# Shaping a minibinder against phospholipase A2

The surface in question, on a phospholipase A2 from Episquamata, consists mostly of loops, with a few helical residues alongside. It mixes aromatic rings, charged side chains and a glycine-rich stretch. The binder has 77 residues.

Target sequence: MISTPKKFYEESKQSVLAVNGNLFQFGRMIQKLTGKTSFPHYTTYGCYCGVGGQGKPRDDTDRCCLAHDCCYEKLKDCNTNTDIYNYSIDDGVITCGEGSSCEKQICECDKTAALCLKDHLDTYNKEYRFYSDKNCQEGPMKC

Starting binder: QDDEGLSIRERLKRAYKKIAKIFEAAQKKLGYISEDQEYQWDGLTDEQRKAVKQSVENKPEYRKALSLAKKLLKEAQ

Predicted structure:
Amino acid sequence: MISTPKKFYEESKQSVLAVNGNLFQFGRMIQKLTGKTSFPHYTTYGCYCGVGGQGKPRDDTDRCCLAHDCCYEKLKDCNTNTDIYNYSIDDGVITCGEGSSCEKQICECDKTAALCLKDHLDTYNKEYRFYSDKNCQEGPMKC
Amino acid sequence: QDDEGLSIRERLKRAYKKIAKIFEAAQKKLGYISEDQEYQWDGLTDEQRKAVKQSVENKPEYRKALSLAKKLLKEAQ
């Protein structure tokens, strides 16, 4: 069971180590389910994995990230980038814990995305790892 | 490098690529991967990962790229 206090997570998020991926909650889910650290494998993958996004998703992995972005778009009244939730992982099963409505919903968005990424590892394409926006020009994100 | 006209996402991708290359070079220098191998973070032990992080944390090019990535993440909020 991997459950962390909010204070410890907040301190880790503010360190140099946070950019390397293993200390963010979503990044930890990704690592545990896929065996890949979020950085560098998913933080700039395709057109939608990482911050922002536009264009047509390149593959199923990229579609997972589009769905995650759209999941966050449904939570306009939540601080999806900064709100910290409680969760646990046991034998590959993610359980979202108690918290505010926003915290629970953000956790469910992240859980769904991490499972989606795991389910499509077989077609993960390392050529998309640092994918240029010039190849993502089909228009704005559409949910 | 000239970032004029680039989106926040494209600038972030470039910063992350620099960081990944710095970590890859450190892994090679420490002998954790061979010269013809790519970044292998997943295959390292926790102690090896700690050593890699310690070897790069004070490098000016790493600190610049990290600082820029953090700034861009803030601007994207």
């Amino acid at each position: 069971m991997i459950s962390t206090p909010k204070k410890f997570y907040e301190e880790s998020k503010q360190s140099v180590l946070a950019v390397n991926g293993n200390l963010f909650q979503f990044g930890r889910m990704i690592q545990k389910l896929t065996g890949k650290t979020s950085f560098p494998h998913y933080t700039t993958y395709g057109c939608y994995c990482g911050v922002g996004g536009q264009g047509k998703p390149r593959d199923d992995t990229d579609r997972c990230c589009l769905a995650h972005d759209c999941c966050y778009e449904k939570l306009k009244d939540c601080n999806t980038n900064t709100d910290i939730y409680n969760y646990s992982i046991d034998d590959g099963v993610i359980t979202c814990g108690e918290g505010s409505s926003c915290e629970k919903q953000i956790c469910e968005c992240d859980k769904t995305a991490a499972l989606c990424l795991k389910d499509h590892l077989d077609t993960y394409n390392k050529e998309y790892r640092f994918y240029s926006d010039k190849n993502c020009q089909e228009g704005p994100m559409k949910c | 490098q000239d970032d004029e006209g680039l989106s926040i996402r494209e600038r972030l991708k470039r910063a992350y690529k620099k960081i990944a290359k710095i970590f890859e070079a450190a892994q090679k220098k420490l002998g954790y991967i061979s010269e013809d191998q790519e970044y292998q973070w997943d295959g390292l032990t926790d102690e090896q990962r700690k050593a890699v992080k310690q070897s790069v944390e004070n490098k000016p090019e790493y600190r610049k790229a990290l600082s820029l990535a953090k700034k861009l993440l803030k601007e994207a909020q």

All structures and outcomes here are computed predictions, and real binding may differ. Each step mutates the binder's parent sequence, meaning the best design so far, and is compared with it.

## 1. Leu12Val

If Leu12Val, in the first helix, is the only change, does predicted binding stay the same? The starting binder has no reliable placement on the target, so its contacts are unknown.

No, it decreases. The shorter valine leaves the placement uncertain too.

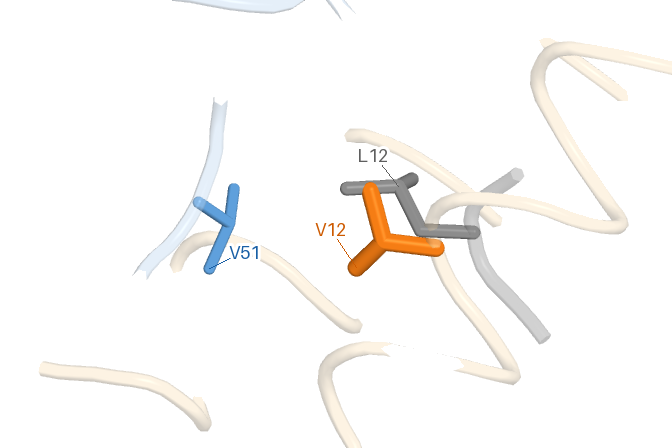
Leu12Val near target Val51, with the old side chain gray, the new one orange and target residues blue. Each close-up shows one of several predicted models, with close polar atoms joined by dashes; the description keeps to bonds found in a majority of the models.

## 2. Arg9Met/Arg49Gln/Leu73Ile

Does Arg9Met/Arg49Gln/Leu73Ile improve predicted binding? These positions lie in the first, second and third helices, with no known contacts.

No, it makes it worse. Two positive charges go, the binder remains unsettled, and no single mutation can be blamed.

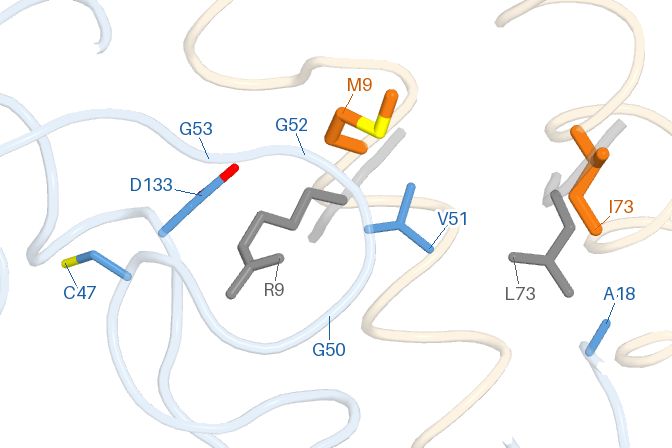
Arg9Met and Leu73Ile with target Ala18, Val51 and Asp133.

## 3. Glu10Met

Is it true that Glu10Met, replacing a first-helix acid with no known partner, impairs predicted recognition?

Yes, recognition suffers. The flexible, nonpolar methionine brings no dependable binding mode.

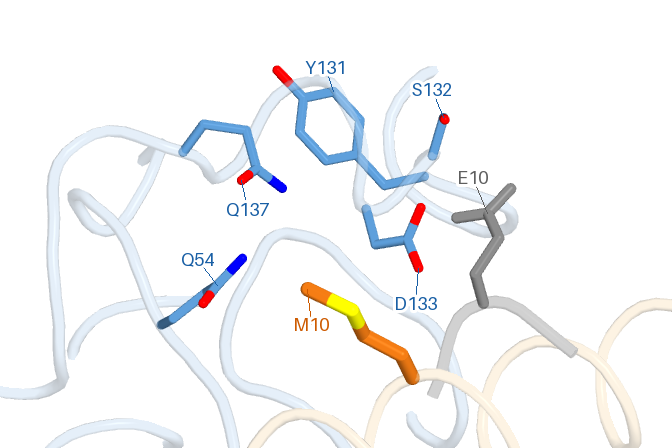
Glu10Met with target Tyr131, Ser132 and Asp133.

## 4. Arg9Asn/Glu38Arg/Leu66Ser

How does Arg9Asn/Glu38Arg/Leu66Ser affect modelled affinity? The old residues, in the first helix, a loop and the third helix, have no established contacts.

Affinity decreases. With the complex still uncertain, the effects of the three mutations cannot be separated.

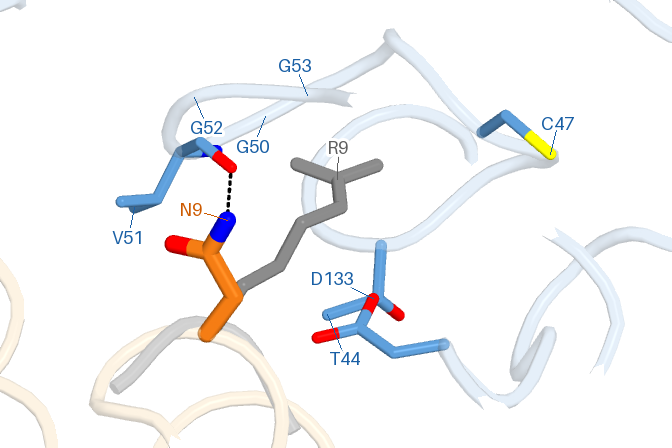
Arg9Asn with target Thr44, Val51 and Asp133.

## 5. Arg9Tyr

Is Arg9Tyr expected to raise affinity? It puts an aromatic ring in place of an arginine whose partners are unknown.

No, a decrease is expected, and there is no trustworthy interface to explain it.

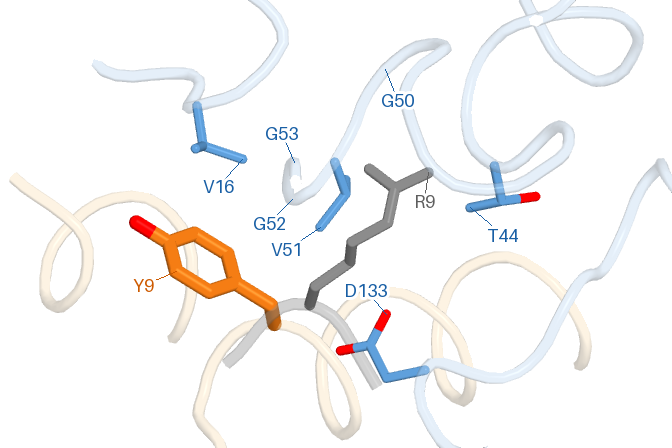
Arg9Tyr with target Thr44, Val51 and Asp133.

## 6. Glu10Tyr

Does Glu10Tyr sacrifice predicted binding strength? The parent's Glu10 still has no assigned contacts.

Yes, strength is lost. Like methionine, tyrosine leaves the binder without a clear position.

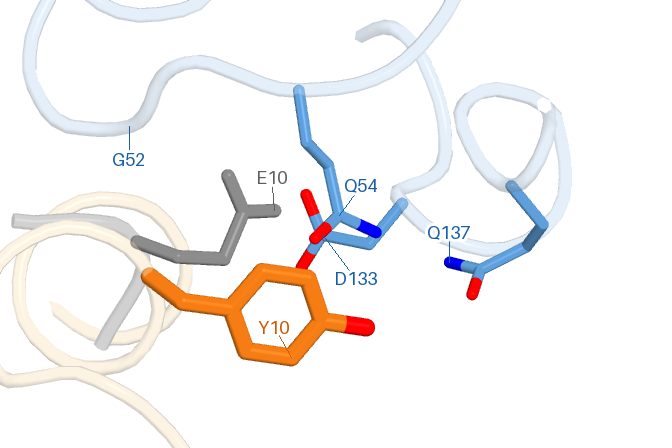
Glu10Tyr with target Gln54, Asp133 and Gln137, the old binder laid onto the new pose.

## 7. Glu10Leu

With Glu10Leu alone, swapping the same acid for a branched hydrocarbon, does modelled binding hold steady?

No, it falls, and the placement stays doubtful. Three less polar replacements now hint that this position prefers its acid.

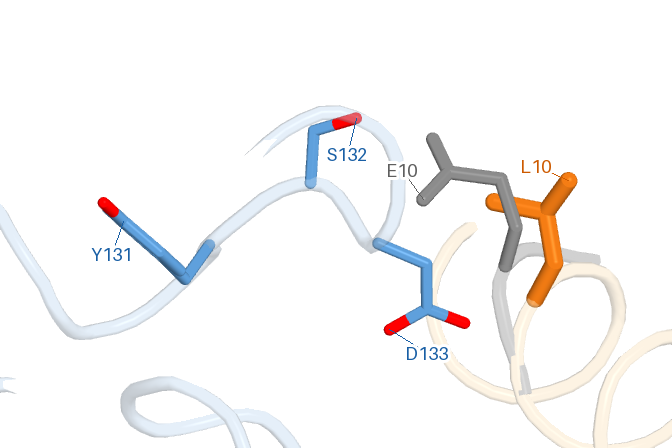
Glu10Leu with target Tyr131, Ser132 and Asp133.

## 8. Arg9Trp

Does Arg9Trp, exchanging the unplaced arginine for the largest aromatic side chain, improve computed binding?

No, it worsens it. The broad ring yields no credible docking arrangement.

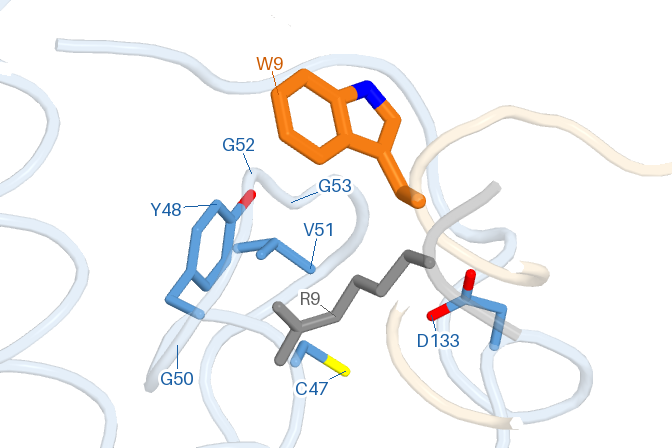
Arg9Trp with target Tyr48, Val51 and Asp133.

## 9. Arg9Leu

Would Arg9Leu, a smaller nonpolar substitute for that arginine, harm predicted recognition?

It would. The binder again fails to settle, suggesting that hydrophobicity here is not enough.

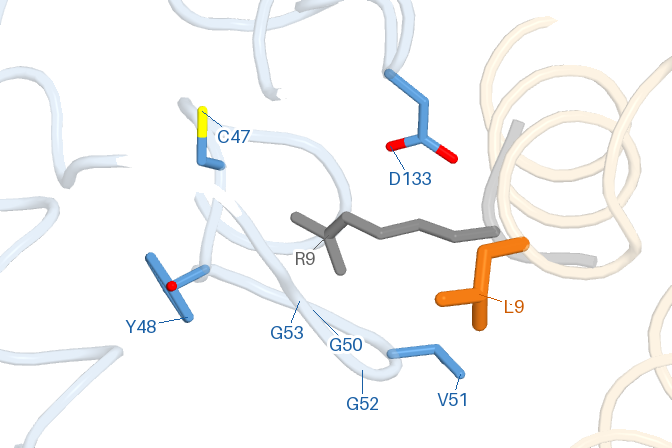
Arg9Leu with target Tyr48, Val51 and Asp133.

## 10. Arg9Asn

What does Arg9Asn by itself do to modelled affinity? It replaces the same arginine with a short, neutral amide.

Affinity increases, and this becomes the parent sequence. The binder now has a credible position, with Asn9 resting against target Val51, though that contact hardly explains the gain. The loss in step 4 therefore seems to come from one or both accompanying mutations.

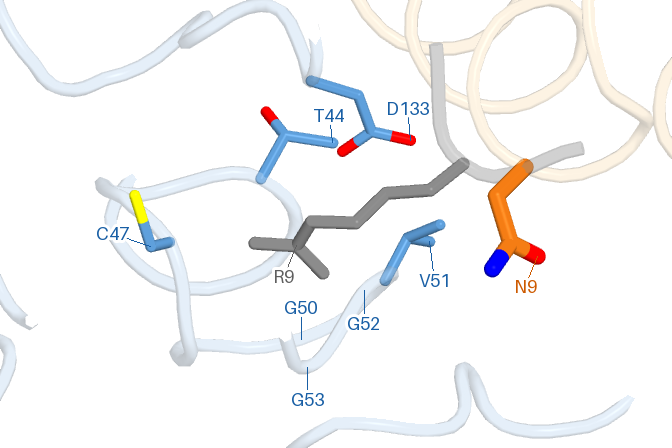
Arg9Asn with target Thr44, Val51 and Asp133.

## 11. Lys13Leu

Is Lys13Leu expected to increase affinity? The binder's first-helix Lys13 lies against target Thr44 and Val51, hydrogen-bonds to the Tyr131 backbone and forms a salt bridge with Asp133.

No, a large decrease is expected, and the placement becomes unreliable. Leucine offers a nonpolar surface but probably misses lysine's reach and charged tip.

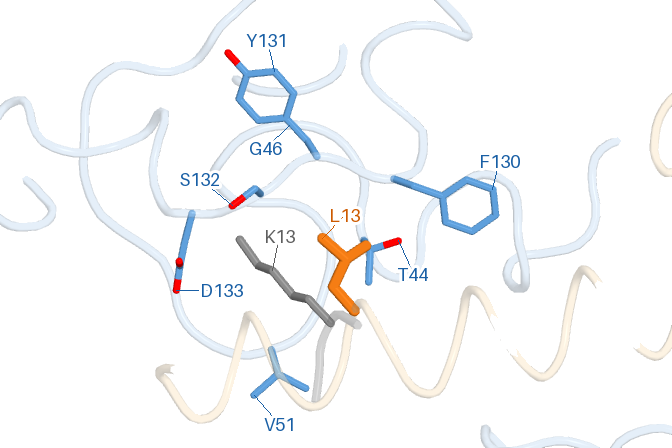
Lys13Leu with target Thr44, Val51, Tyr131 and Asp133.

## 12. Tyr39Leu

Does Tyr39Leu cost predicted binding strength? The binder's Tyr39 sits in a loop and leans on target Pro40.

Yes, a great deal, and no dependable complex remains. Aromatic rings pair well with proline, a fit that leucine may be unable to reproduce.

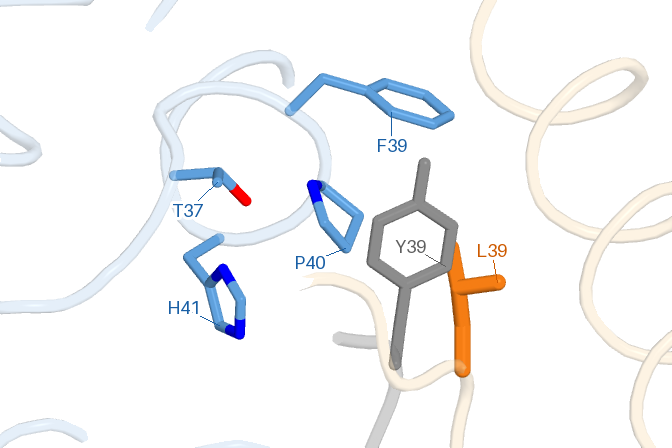
Tyr39Leu with target Phe39, Pro40 and His41.

## 13. Glu10Gln

If only Glu10Gln changes, is predicted binding unaffected? The binder's Glu10 touches and hydrogen-bonds to target Ser132 and bonds to the backbone of Asp133, whose negative charge lies close by.

No, binding drops sharply and the placement is lost. Glutamine would remove the repulsion, but the carboxylate's strength as a hydrogen-bond acceptor may matter more, consistent with the earlier replacements here.

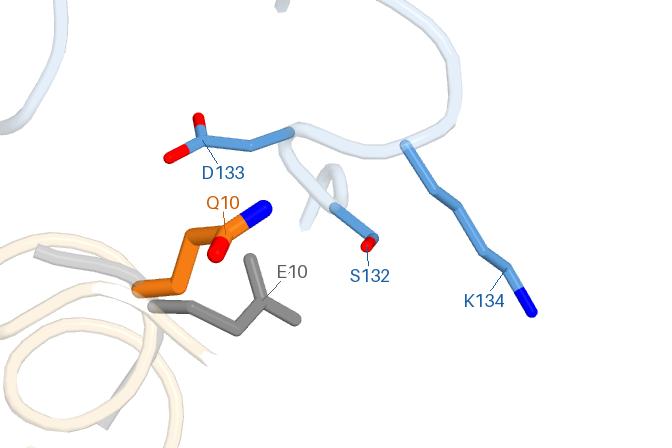
Glu10Gln with target Ser132, Asp133 and Lys134, the variant laid onto the earlier design's pose.

## 14. Lys53Glu

Does Lys53Glu improve modelled binding? The binder's Lys53, in the second helix, only grazes target Ser15.

Yes, and the mutation is carried forward. Glu53 lies against the target's Lys13. A negative charge plausibly suits that neighbor better, although no salt bridge appears between them.

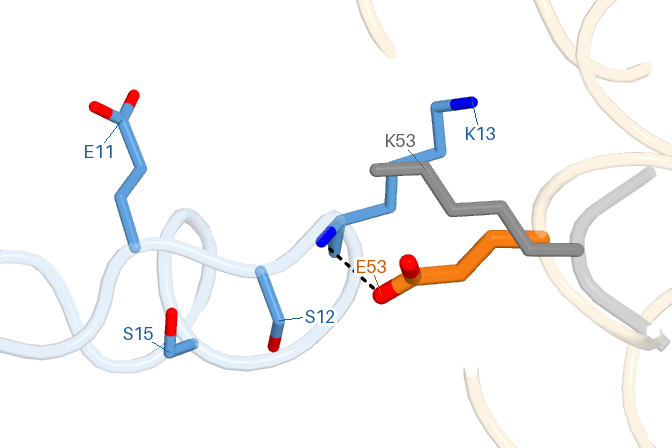
Lys53Glu with target Lys13 and Ser15.

## 15. Asn9Arg/Ala20Tyr/Ala69Val

Is it true that Asn9Arg/Ala20Tyr/Ala69Val impairs predicted recognition? In the first helix, Asn9 touches target Val51, and Ala20 meets target Phe39, Pro40 and Phe130. Ala69, in the third helix, has no lasting contact.

No, recognition improves greatly, and all three mutations enter the parent sequence. The binder shifts, and Arg9 hydrogen-bonds to the backbone of target Tyr45, Gly46, Cys49 and Val51. Tyr20 rests on target Pro40 and Phe130, while Val69 makes no steady contact.

Elsewhere, binder Ser7 gains a hydrogen bond to target Asp133, and Glu10 loses its packing against target Ser132. Binder Lys13 trades its contact with target Val51 and backbone bond to Tyr131 for packing against Phe130 and Tyr131.

Arginine's branched tip suits a loop rich in carbonyls, but no mutation can take sole credit. The unsettled starting binder also had Arg9, so its value apparently depends on context.

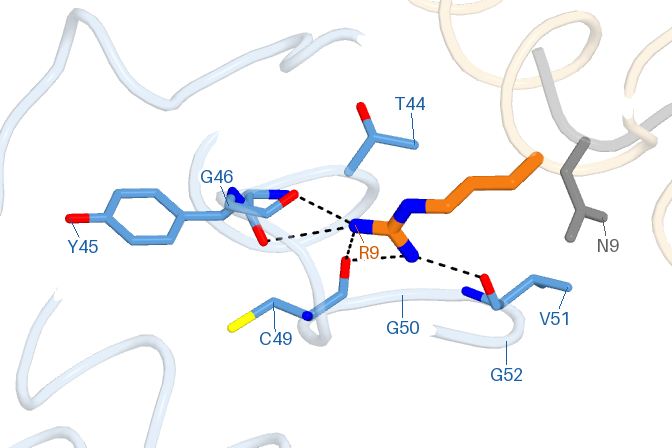
Asn9Arg with target Tyr45, Gly46, Cys49 and Val51.

## 16. Lys70Glu

What effect has Lys70Glu on computed affinity? The binder's Lys70, in the third helix, has no persistent target partner.

There is no discernible effect, and the parent sequence stays. Glu70 also lacks a steady contact, which probably explains why reversing the charge matters so little.

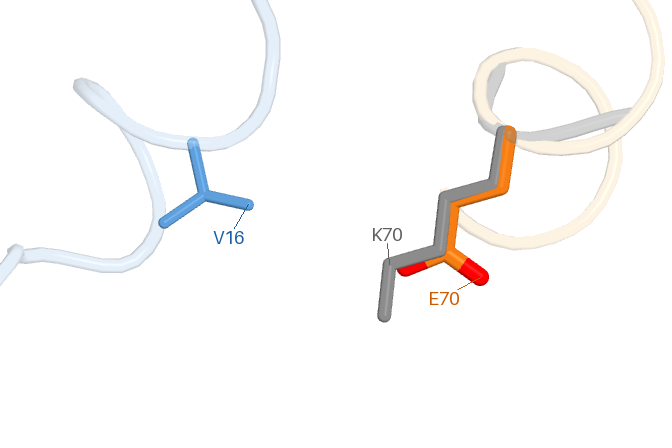
Lys70Glu with target Val16.

## 17. Arg9Trp

Is Arg9Trp expected to raise the affinity of the current parent? Its Arg9 bonds to the target backbone at Tyr45, Gly46, Cys49 and Val51.

No, a large decrease is expected. Trp9 lies against target Val51 and Gly52 without those bonds, and the binder shifts. Among other changes, Tyr20 gains a hydrogen bond to target Arg129, while Tyr16 leaves target Thr43. Ring packing seems a poor substitute for arginine's polar network.

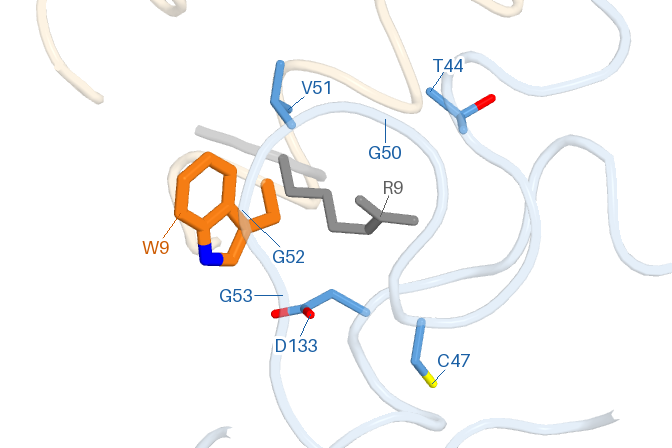
Arg9Trp with target Thr44, Val51 and Gly52.

## 18. Asp42Tyr/Val69His/Gln77Asn

Does Asp42Tyr/Val69His/Gln77Asn give up predicted binding strength? The binder's loop residue Asp42 touches target Lys36 and bonds to the Thr37 backbone. Val69 has no steady partner, and the terminal Gln77 hydrogen-bonds to target Asn20.

Yes, heavily, and the placement becomes uncertain. Losing either polar contact could be responsible, as could the bulkier histidine.

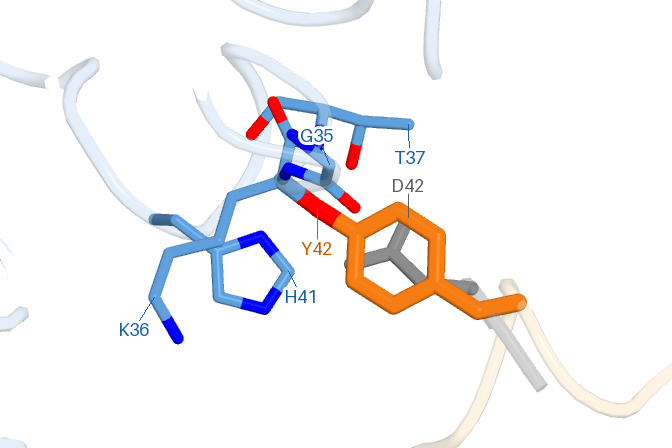
Asp42Tyr with target Lys36, Thr37 and His41.

## 19. Tyr16His

With Tyr16His as the sole difference, does predicted binding remain the same? The binder's first-helix Tyr16 nestles among target Phe39, Thr43, Thr44 and Phe130.

No, it decreases. His16 keeps these neighbors except Thr44 and bonds to the backbone of target Leu17, which binder Val69 now also touches. The smaller, more polar ring probably fills this site less well.

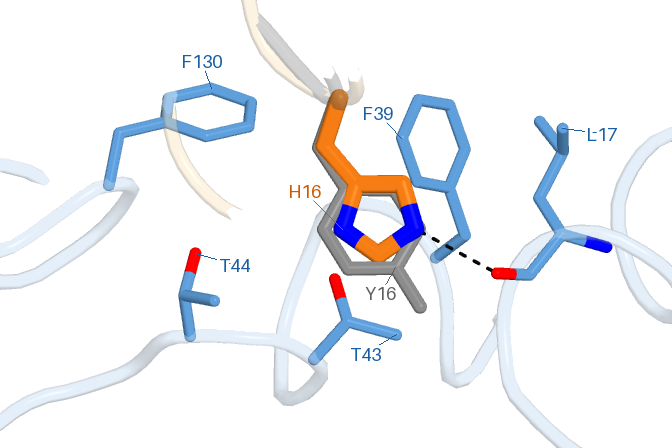
Tyr16His with target Leu17, Phe39, Thr43, Thr44 and Phe130.

## What this target wants from a binder

The best design comes from step 15 and differs from the start by Ala20Tyr/Lys53Glu/Ala69Val. It has a confidently modelled interface and far better predicted binding.

Final binder: QDDEGLSIRERLKRAYKKIYKIFEAAQKKLGYISEDQEYQWDGLTDEQRKAVEQSVENKPEYRKALSLVKKLLKEAQ

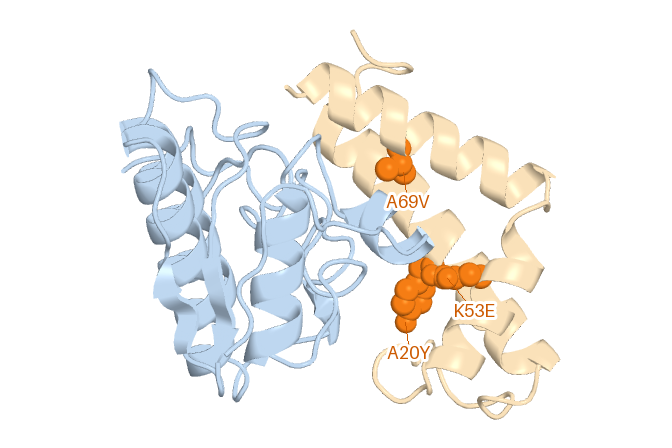
The final complex, with the target pale blue, the binder pale orange and side chains that differ from the start as orange spheres.

The predictions favor a first helix that combines polar anchors with aromatic packing. It carries Arg9 for the target backbone from Tyr45 to Val51, Glu10 for target Ser132 and Asp133, and a long lysine at 13 beside target Thr44, Phe130 and Tyr131. Tyr16 fits between target Phe39 and Phe130, and Tyr20 covers target Pro40 and Phe130, though its contribution is never tested alone.

Beyond that helix, they favor an aromatic ring at binder position 39 against target Pro40, and an acid at 53 near the target's Lys13. Binder Asp42 and Gln77 are sensible to keep, on evidence from a combined change only, while position 70 tolerates either charge.

The changes to avoid, by these predictions, are nonpolar or aromatic residues at 9, loss of the charge at 10, leucine at 13 or 39, and histidine at 16.